# Designing a minibinder against a polyketide cyclase

A tyrosine stood out on the target, a polyketide cyclase from Eubacteriales, as the first of three consecutive aromatic residues on one helix.

Target sequence: MGKARVSQITAYFNCNIKFVWNVVTNNSDYKWRSDLKRIDIVKDGKEFIEYTHSGITTKFIITKKNEYSEYEFNMENKRFTGFWTGYFLETETGGTKIVFTENIFIKNPIIKVLSYFFMDLKKMQRTYVSDLKKKLGEQ

Starting minibinder, 78 residues: MELTDEELLEEALKRAFAIASELRGEEVNEENAGEFGFPLAEVAEIGERVLRELGVEVEIDIEEAIEELEEILRRIRQ

Here is the predicted structure of the unmutated complex.
Amino acid sequence: MGKARVSQITAYFNCNIKFVWNVVTNNSDYKWRSDLKRIDIVKDGKEFIEYTHSGITTKFIITKKNEYSEYEFNMENKRFTGFWTGYFLETETGGTKIVFTENIFIKNPIIKVLSYFFMDLKKMQRTYVSDLKKKLGEQ
Amino acid sequence: MELTDEELLEEALKRAFAIASELRGEEVNEENAGEFGFPLAEVAEIGERVLRELGVEVEIDIEEAIEELEEILRRIRQ
């Protein structure tokens, strides 16, 4: 019941860390995300709401925003709670390494068991990274 | 049943993977289950069998719950 589903992705970009950071943290420019209809900014730098194409909403509360280094937020909707951590590191060649981790606590224990058979969290992370690379002009 | 909620969940997971392995004829576990592409009807069957094996008589619309969770999860940033 208290154990999260956890998924982590590491990715590398040629772009400088400031560009990668600015794209990830800019909730006003989200069309590069293939999975979203809209983001409403409730409090700039503090709280935003993501809407899917079917209209389901998830609330996000930013808990850490250390510029060019760490970005963290909590997320909540009717079916789950969670938190997300993102670390940004400059590579030796001036590019960017990211390490993004998602921790999902599914509220319904039956759904939690069944979620292993149909929810591929790693694939979702790969989609996010693919969208981000396209936004940055890197693939 | 006098198992804690955590112990019951862990037992349910073990049974779910065992049933899924039976359906596919190969090992299905926490790390690879998402790769098998189980249709929702089979996921519902797994859930119903787990509940029966545990002696839990709960009326759950498993297909509706799965559909809602799939939709929600597609919206998570990761």

All structures and binding effects described here were predicted, and none were measured. Each round made one or more swaps in the incumbent, the best binder so far, and was judged against it.

1. Tryptophan went in place of Glu68 in helix 3, and asparagine in place of Ile76 in the tail. The starting design had no reliable pose from which to read contacts. Predicted binding was about the same, and the variant also lacked a dependable pose, so neither swap was kept.

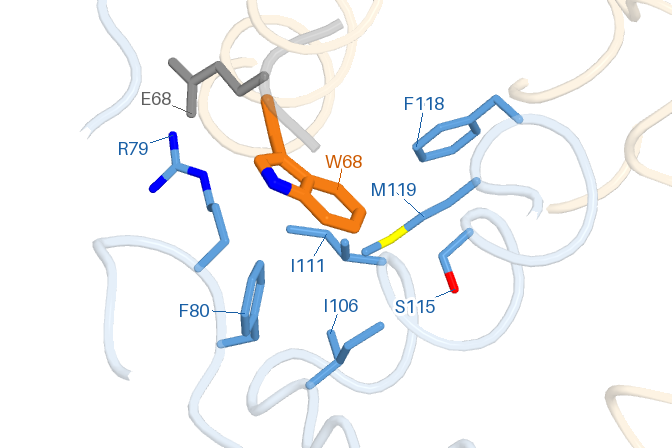
Tryptophan (new, orange) in place of Glu68 (old, gray), with target residues in blue, including Arg79, Phe80 and Ile111. Each close-up shows one of several predicted models, with close polar atoms joined by dashes; some don't hold up in repeat predictions, and the text doesn't count them.

2. Threonine was put in place of Asn29, a loop residue with no known partners. The variant was predicted to bind worse and was dropped. Without a settled pose, contacts offered no explanation.

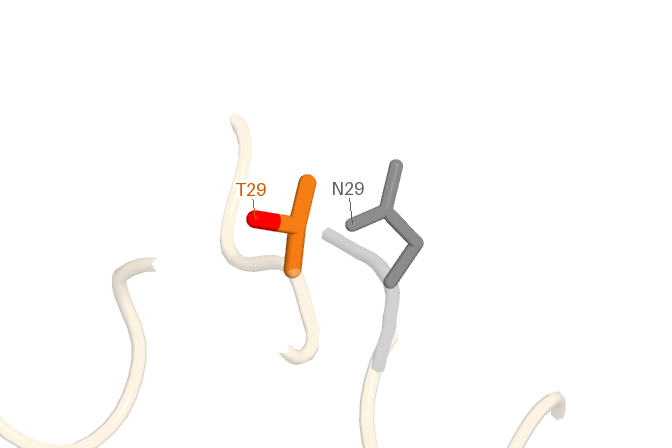
Threonine in place of Asn29, with no target residue near enough to draw.

3. Tyrosine went in place of Leu9 in helix 1, whose contacts were likewise unknown. The swap was computed to be favorable and was kept. In the pose that emerged, Tyr9 lay against the target's Lys112, Val113 and Tyr116 and hydrogen-bonded to Tyr116. A broad ring with a polar tip probably helped anchor the binder on this helix.

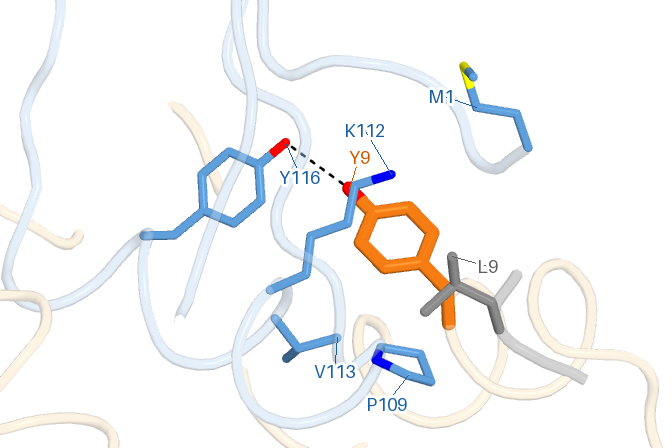
Tyrosine in place of Leu9, with the target's Lys112, Val113 and Tyr116.

4. Glutamine was tried in place of Glu68, which touched the target's Ile56 and formed a salt bridge with its Arg79. Predicted binding worsened, so glutamate stayed. The neutral amide only grazed Arg79, suggesting that the charge pair had been lost without compensation.

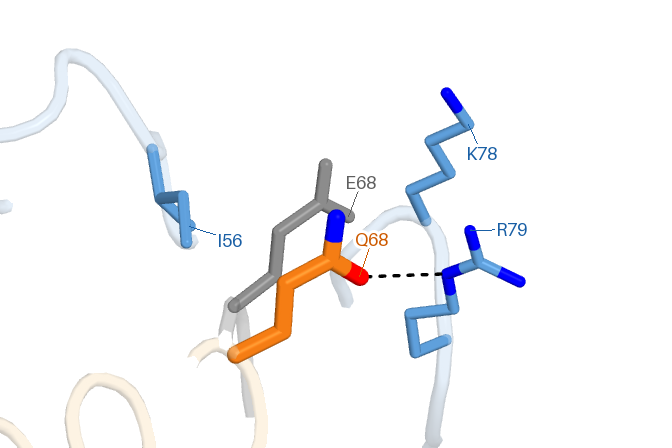
Glutamine in place of Glu68, with the target's Ile56 and Arg79.

5. Phenylalanine went in place of Ala16, which sat in helix 1 against the target's Phe117. This was computed to be strongly unfavorable and was discarded. No reliable pose remained, perhaps because a ring could not fit where a methyl group had met Phe117.

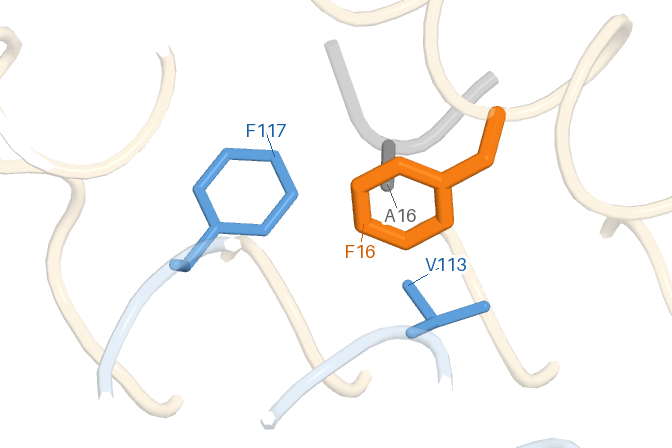
Phenylalanine in place of Ala16, with the target's Val113 and Phe117.

6. This round put asparagine in place of Gly34 in a loop, with glutamine in place of Glu68 and alanine in place of Arg75 in helix 3. On the target, Gly34 had made a backbone hydrogen bond with Tyr116, Glu68 had met Ile56 and Arg79, and Arg75 had touched Asp35. The combination was predicted to bind better and became the incumbent. Asn34 kept the backbone bond and added a hydrogen bond to the target's Asp120. Gln68 hydrogen-bonded to the target's Arg79 and touched its Ile111, while Ala75 met its Phe80. The binder's Ile72 and Ile76 also reached the target's Ile106 and Ile104, respectively. Helix 3 may have settled closer to this nonpolar patch, but no single swap could be credited, and Gln68 alone had been unfavorable.

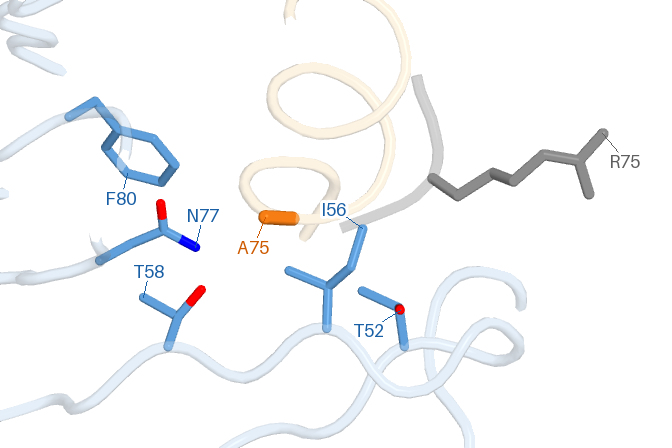
Alanine in place of Arg75, the old binder overlaid on the new pose, with the target's Ile56, Asn77 and Phe80.

7. Lysine went in place of Leu13, which rested in helix 1 on the target's Val113 and Tyr116. The swap was computed to be roughly neutral and was not kept. Lysine lost Val113 but still met Tyr116, presumably through its hydrocarbon stem.

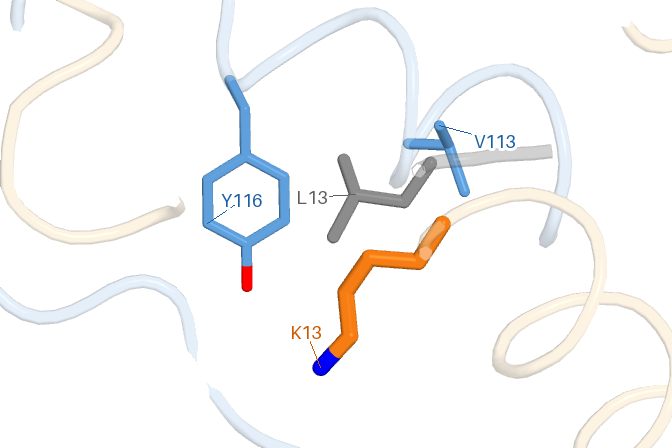
Lysine in place of Leu13, with the target's Val113 and Tyr116.

8. Isoleucine was then tried in place of Leu13, against the same target pair. Predicted binding hardly moved, and leucine stayed. Both contacts survived, and the position appeared tolerant of side-chain shape.

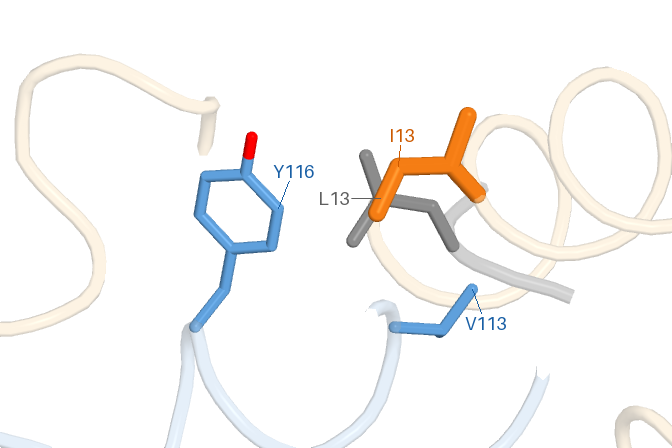
Isoleucine in place of Leu13, with the target's Val113 and Tyr116.

9. Arginine went in place of Asp5, which touched the target's Pro109 from helix 1. The variant was predicted to bind about as well, and the incumbent stood. The arginine found no steady partner. The binder's Tyr9 traded the target's Tyr116 for Pro109, and its Leu8 left the target's Ile110, while its Ile66 and Arg77 gained the target's Phe118 and Tyr128, respectively. Gains and losses may have cancelled.

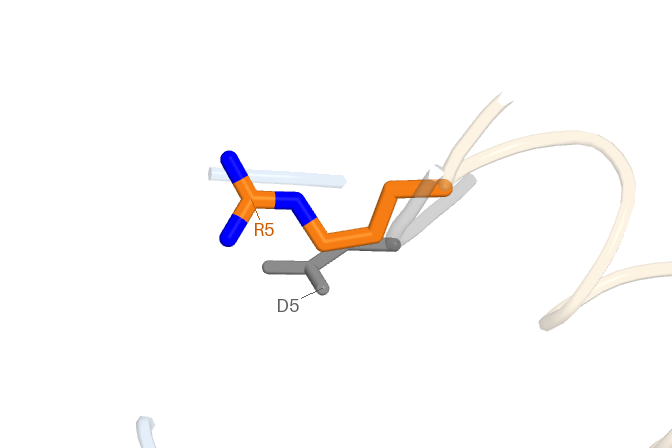
Arginine in place of Asp5, the old binder overlaid on the new pose, with no target residue near enough to draw.

10. Tyrosine was put in place of Ala33, a loop residue touching the target's Tyr116 and Phe117. Computed binding was essentially unchanged, so alanine remained. The tyrosine kept Tyr116 and hydrogen-bonded to the target's Arg5, but lost Phe117. The binder's Glu30 also left Tyr116, and its Asn34 lost the bond to the target's Asp120, plausibly offsetting the gain.

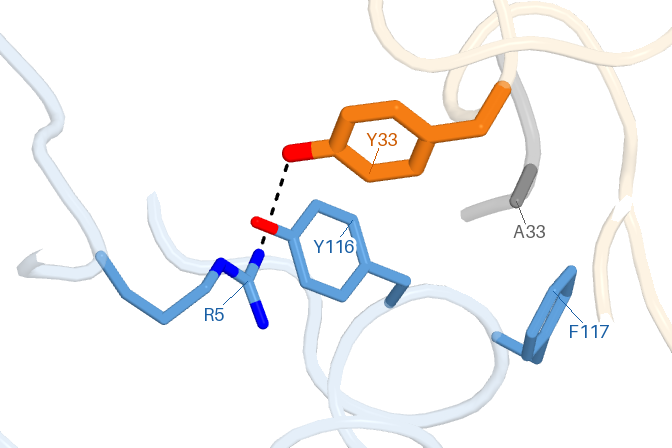
Tyrosine in place of Ala33, with the target's Arg5, Tyr116 and Phe117.

11. Leucine went in place of Val43 in helix 2, and alanine in place of Gln68. The valine had touched the target's Leu114 and Phe117, the glutamine its Arg79 and Ile111. The pair was computed to be unfavorable and was dropped. Leucine exchanged Leu114 for the target's Phe118, while alanine kept both neighbors but no hydrogen bond to Arg79. The binder's Asn34 also lost its bond to Asp120, so missing polar contacts may explain the result.

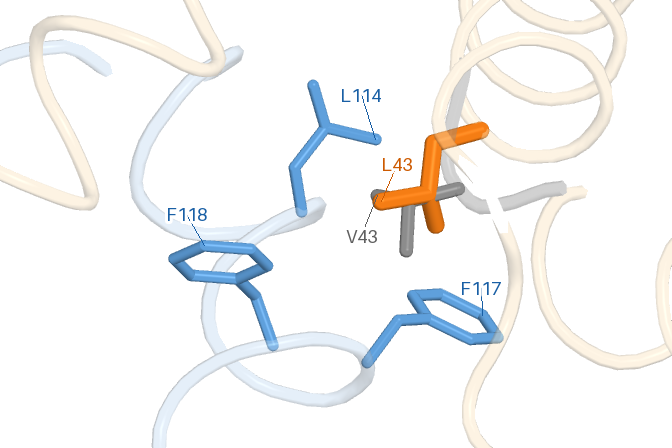
Leucine in place of Val43, with the target's Leu114, Phe117 and Phe118.

12. Methionine went in place of Phe38 in a loop, tyrosine in place of Gln68, and arginine in place of Ile76. On the target, Phe38 had touched Phe117, Gln68 had met Arg79 and Ile111, and Ile76 had nestled among Phe80, Ile104, Leu121 and Met124. This design was predicted to bind worse and was set aside. Methionine and tyrosine kept the old partners, with the hydrogen bond moving to Arg79's backbone. The new arginine bonded to the backbone of the target's Phe118 but retained only Met124 of the nonpolar cluster. A charge probably suited that pocket poorly, though this swap was not tested alone.

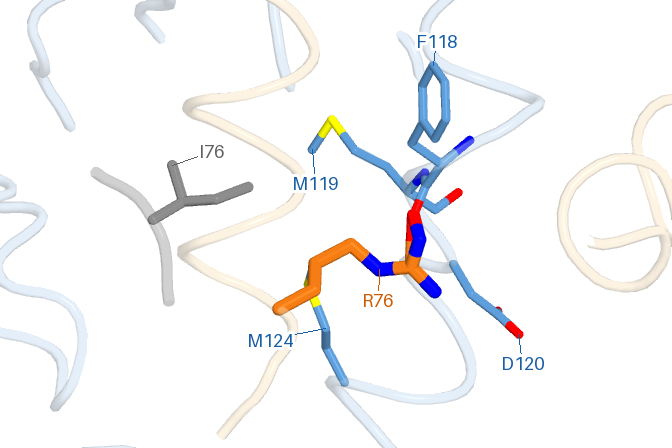
Arginine in place of Ile76, the old binder overlaid on the new pose, with the target's Phe118 and Met124.

13. Lysine was put in place of Leu73, which lay in helix 3 against the target's Phe118, Met119 and Met124. The swap was computed to be favorable and was carried forward. Lysine touched the same residues, so contacts did not explain the gain. Its stem may have preserved the packing while its charged tip suited the surrounding water.

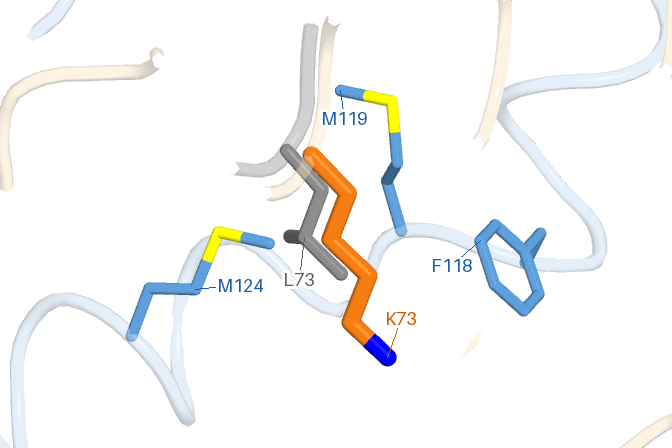
Lysine in place of Leu73, with the target's Phe118, Met119 and Met124.

14. Lysine went in place of Glu70, another helix 3 neighbor of the target's Phe118. Predicted binding stayed level, and glutamate was retained. The contact survived the charge reversal, suggesting that it relied on the carbon stem.

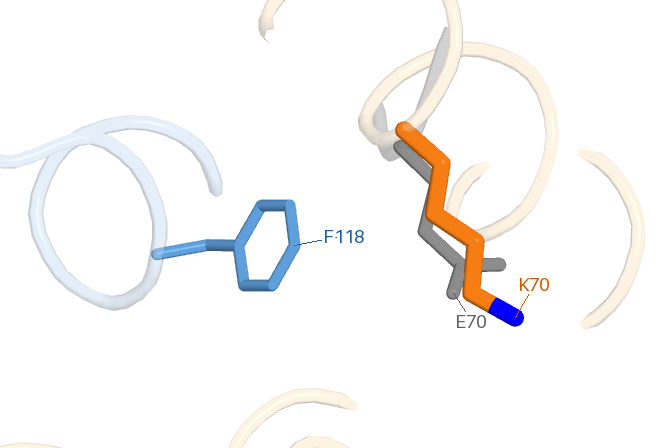
Lysine in place of Glu70, with the target's Phe118.

15. Valine went in place of Ala33, beside the target's Tyr116 and Phe117, and tyrosine in place of Ala65, which only brushed the target's Ile111 and Leu114 from helix 3. The result was predicted to bind better and became the incumbent. Val33 kept both aromatic partners, and Tyr65 covered the target's Ile110 and Ile111. The binder's Lys73 also gained a hydrogen bond to the backbone of the target's Phe118. Fuller nonpolar packing was a likely cause, although neither swap was isolated.

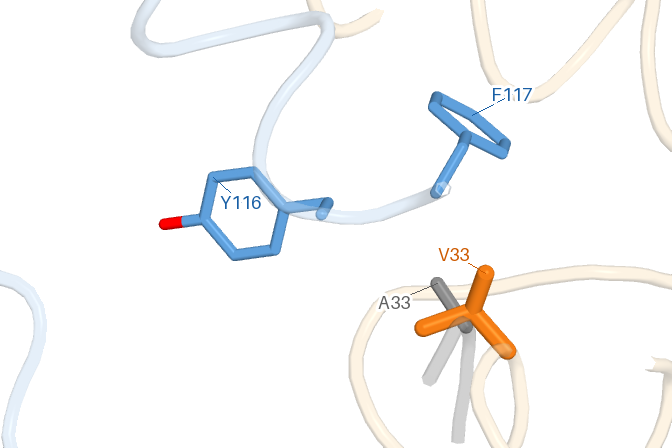
Valine in place of Ala33, with the target's Tyr116 and Phe117.

16. Glycine was put in place of Asn34, which hydrogen-bonded to the target's Asp120, and leucine in place of Tyr65, which covered the target's Ile110 and Ile111. Together they were computed to be unfavorable, and neither was kept. Leucine still met both isoleucines, but glycine scarcely reached Asp120. The lost bond, a looser loop or the smaller side chain at 65 could each have contributed.

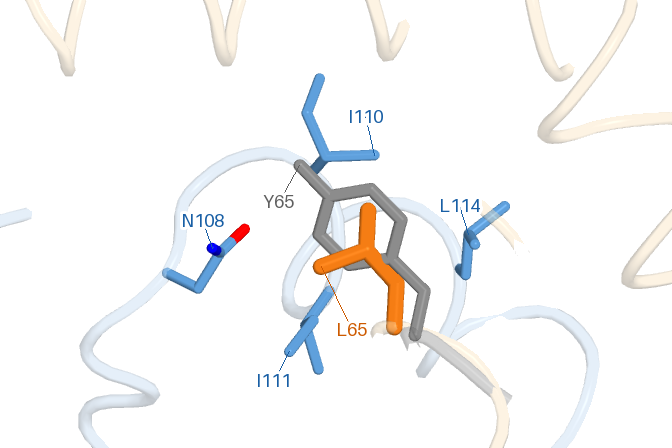
Leucine in place of Tyr65, with the target's Ile110 and Ile111.

17. Helix 3 received phenylalanine in place of Leu69, glutamine in place of Glu70, and glycine in place of Ala75. On the target, Leu69 had contacted Leu114, Ser115, Phe118 and Met119, Glu70 had touched Phe118, and Ala75 had met Phe80. The variant was predicted to bind worse, and the incumbent held. The new ring gained the target's Ile111 but lost Ser115 and Met119, glutamine had no lasting contact, and glycine only skimmed Phe80 and its neighbors. Despite some gains elsewhere, the binder's Asp5, Leu8 and Tyr9 all lost contacts. The ring may have disturbed the fit, or glycine may have weakened the helix.

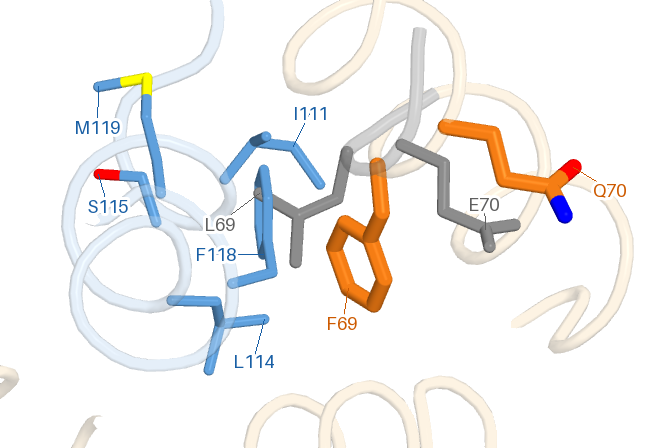
Phenylalanine in place of Leu69 and glutamine in place of Glu70, with the target's Leu114, Ser115, Phe118 and Met119.

18. Glutamate went in place of Ile62 in helix 3, and leucine in place of Lys73. Ile62 had grazed the target's Leu114, while Lys73 had lain against the target's Phe118 and Met119 and bonded to the Phe118 backbone. The pair was computed to be strongly unfavorable and was rejected. Glutamate made no steady contact, and leucine met Met119 and the target's Met124 but lost Phe118. The pose shifted, rearranging the contacts of helix 1. Leucine at 73 had already fared worse than lysine, and a charge at 62 may have added to the cost by disrupting nonpolar packing.

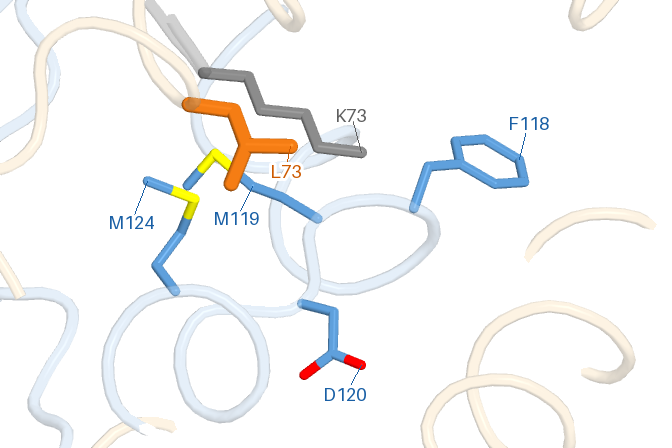
Leucine in place of Lys73, with the target's Phe118, Met119 and Met124.

The best design came from round 15 and was predicted to bind far better than the start, with a confidently modelled interface. It carried Tyr9, Val33, Asn34, Tyr65, Gln68, Lys73 and Ala75.

Final sequence: MELTDEELYEEALKRAFAIASELRGEEVNEENVNEFGFPLAEVAEIGERVLRELGVEVEIDIEEYIEQLEEIKRAIRQ

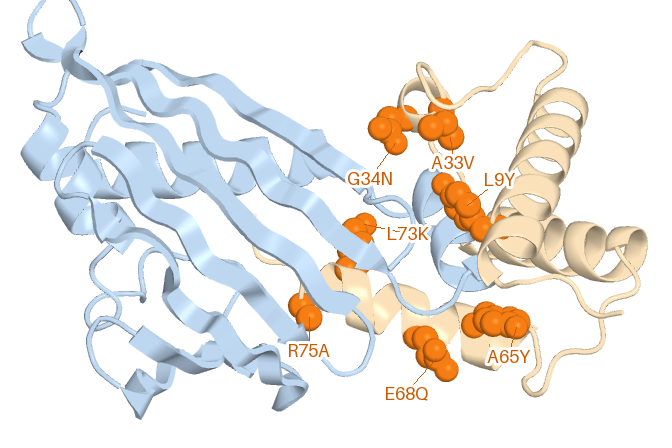
The final complex, with the target in pale blue, the binder in pale orange and the side chains changed from the start as orange spheres.

The predictions favored a binder that enclosed the target's helix from Pro109 to Phe118. On the binder, that meant tyrosine at 9 to engage the target's Tyr116, a small residue at 16 against its Phe117, and lysine at 73 beside its Phe118. Combined swaps gave less direct support for nonpolar packing from the binder's Val33, Val43, Tyr65, Leu69, Ala75 and Ile76, and for amides at 34 and 68 to hydrogen-bond with the target's Asp120 and Arg79. Binder positions 5, 13 and 70 tolerated the swaps tried. The predictions disfavored a bulky ring at 16, threonine at 29 and removal of the salt bridge at 68 on its own, as well as combinations that put charge at 62 or 76 or glycine at 34 or 75.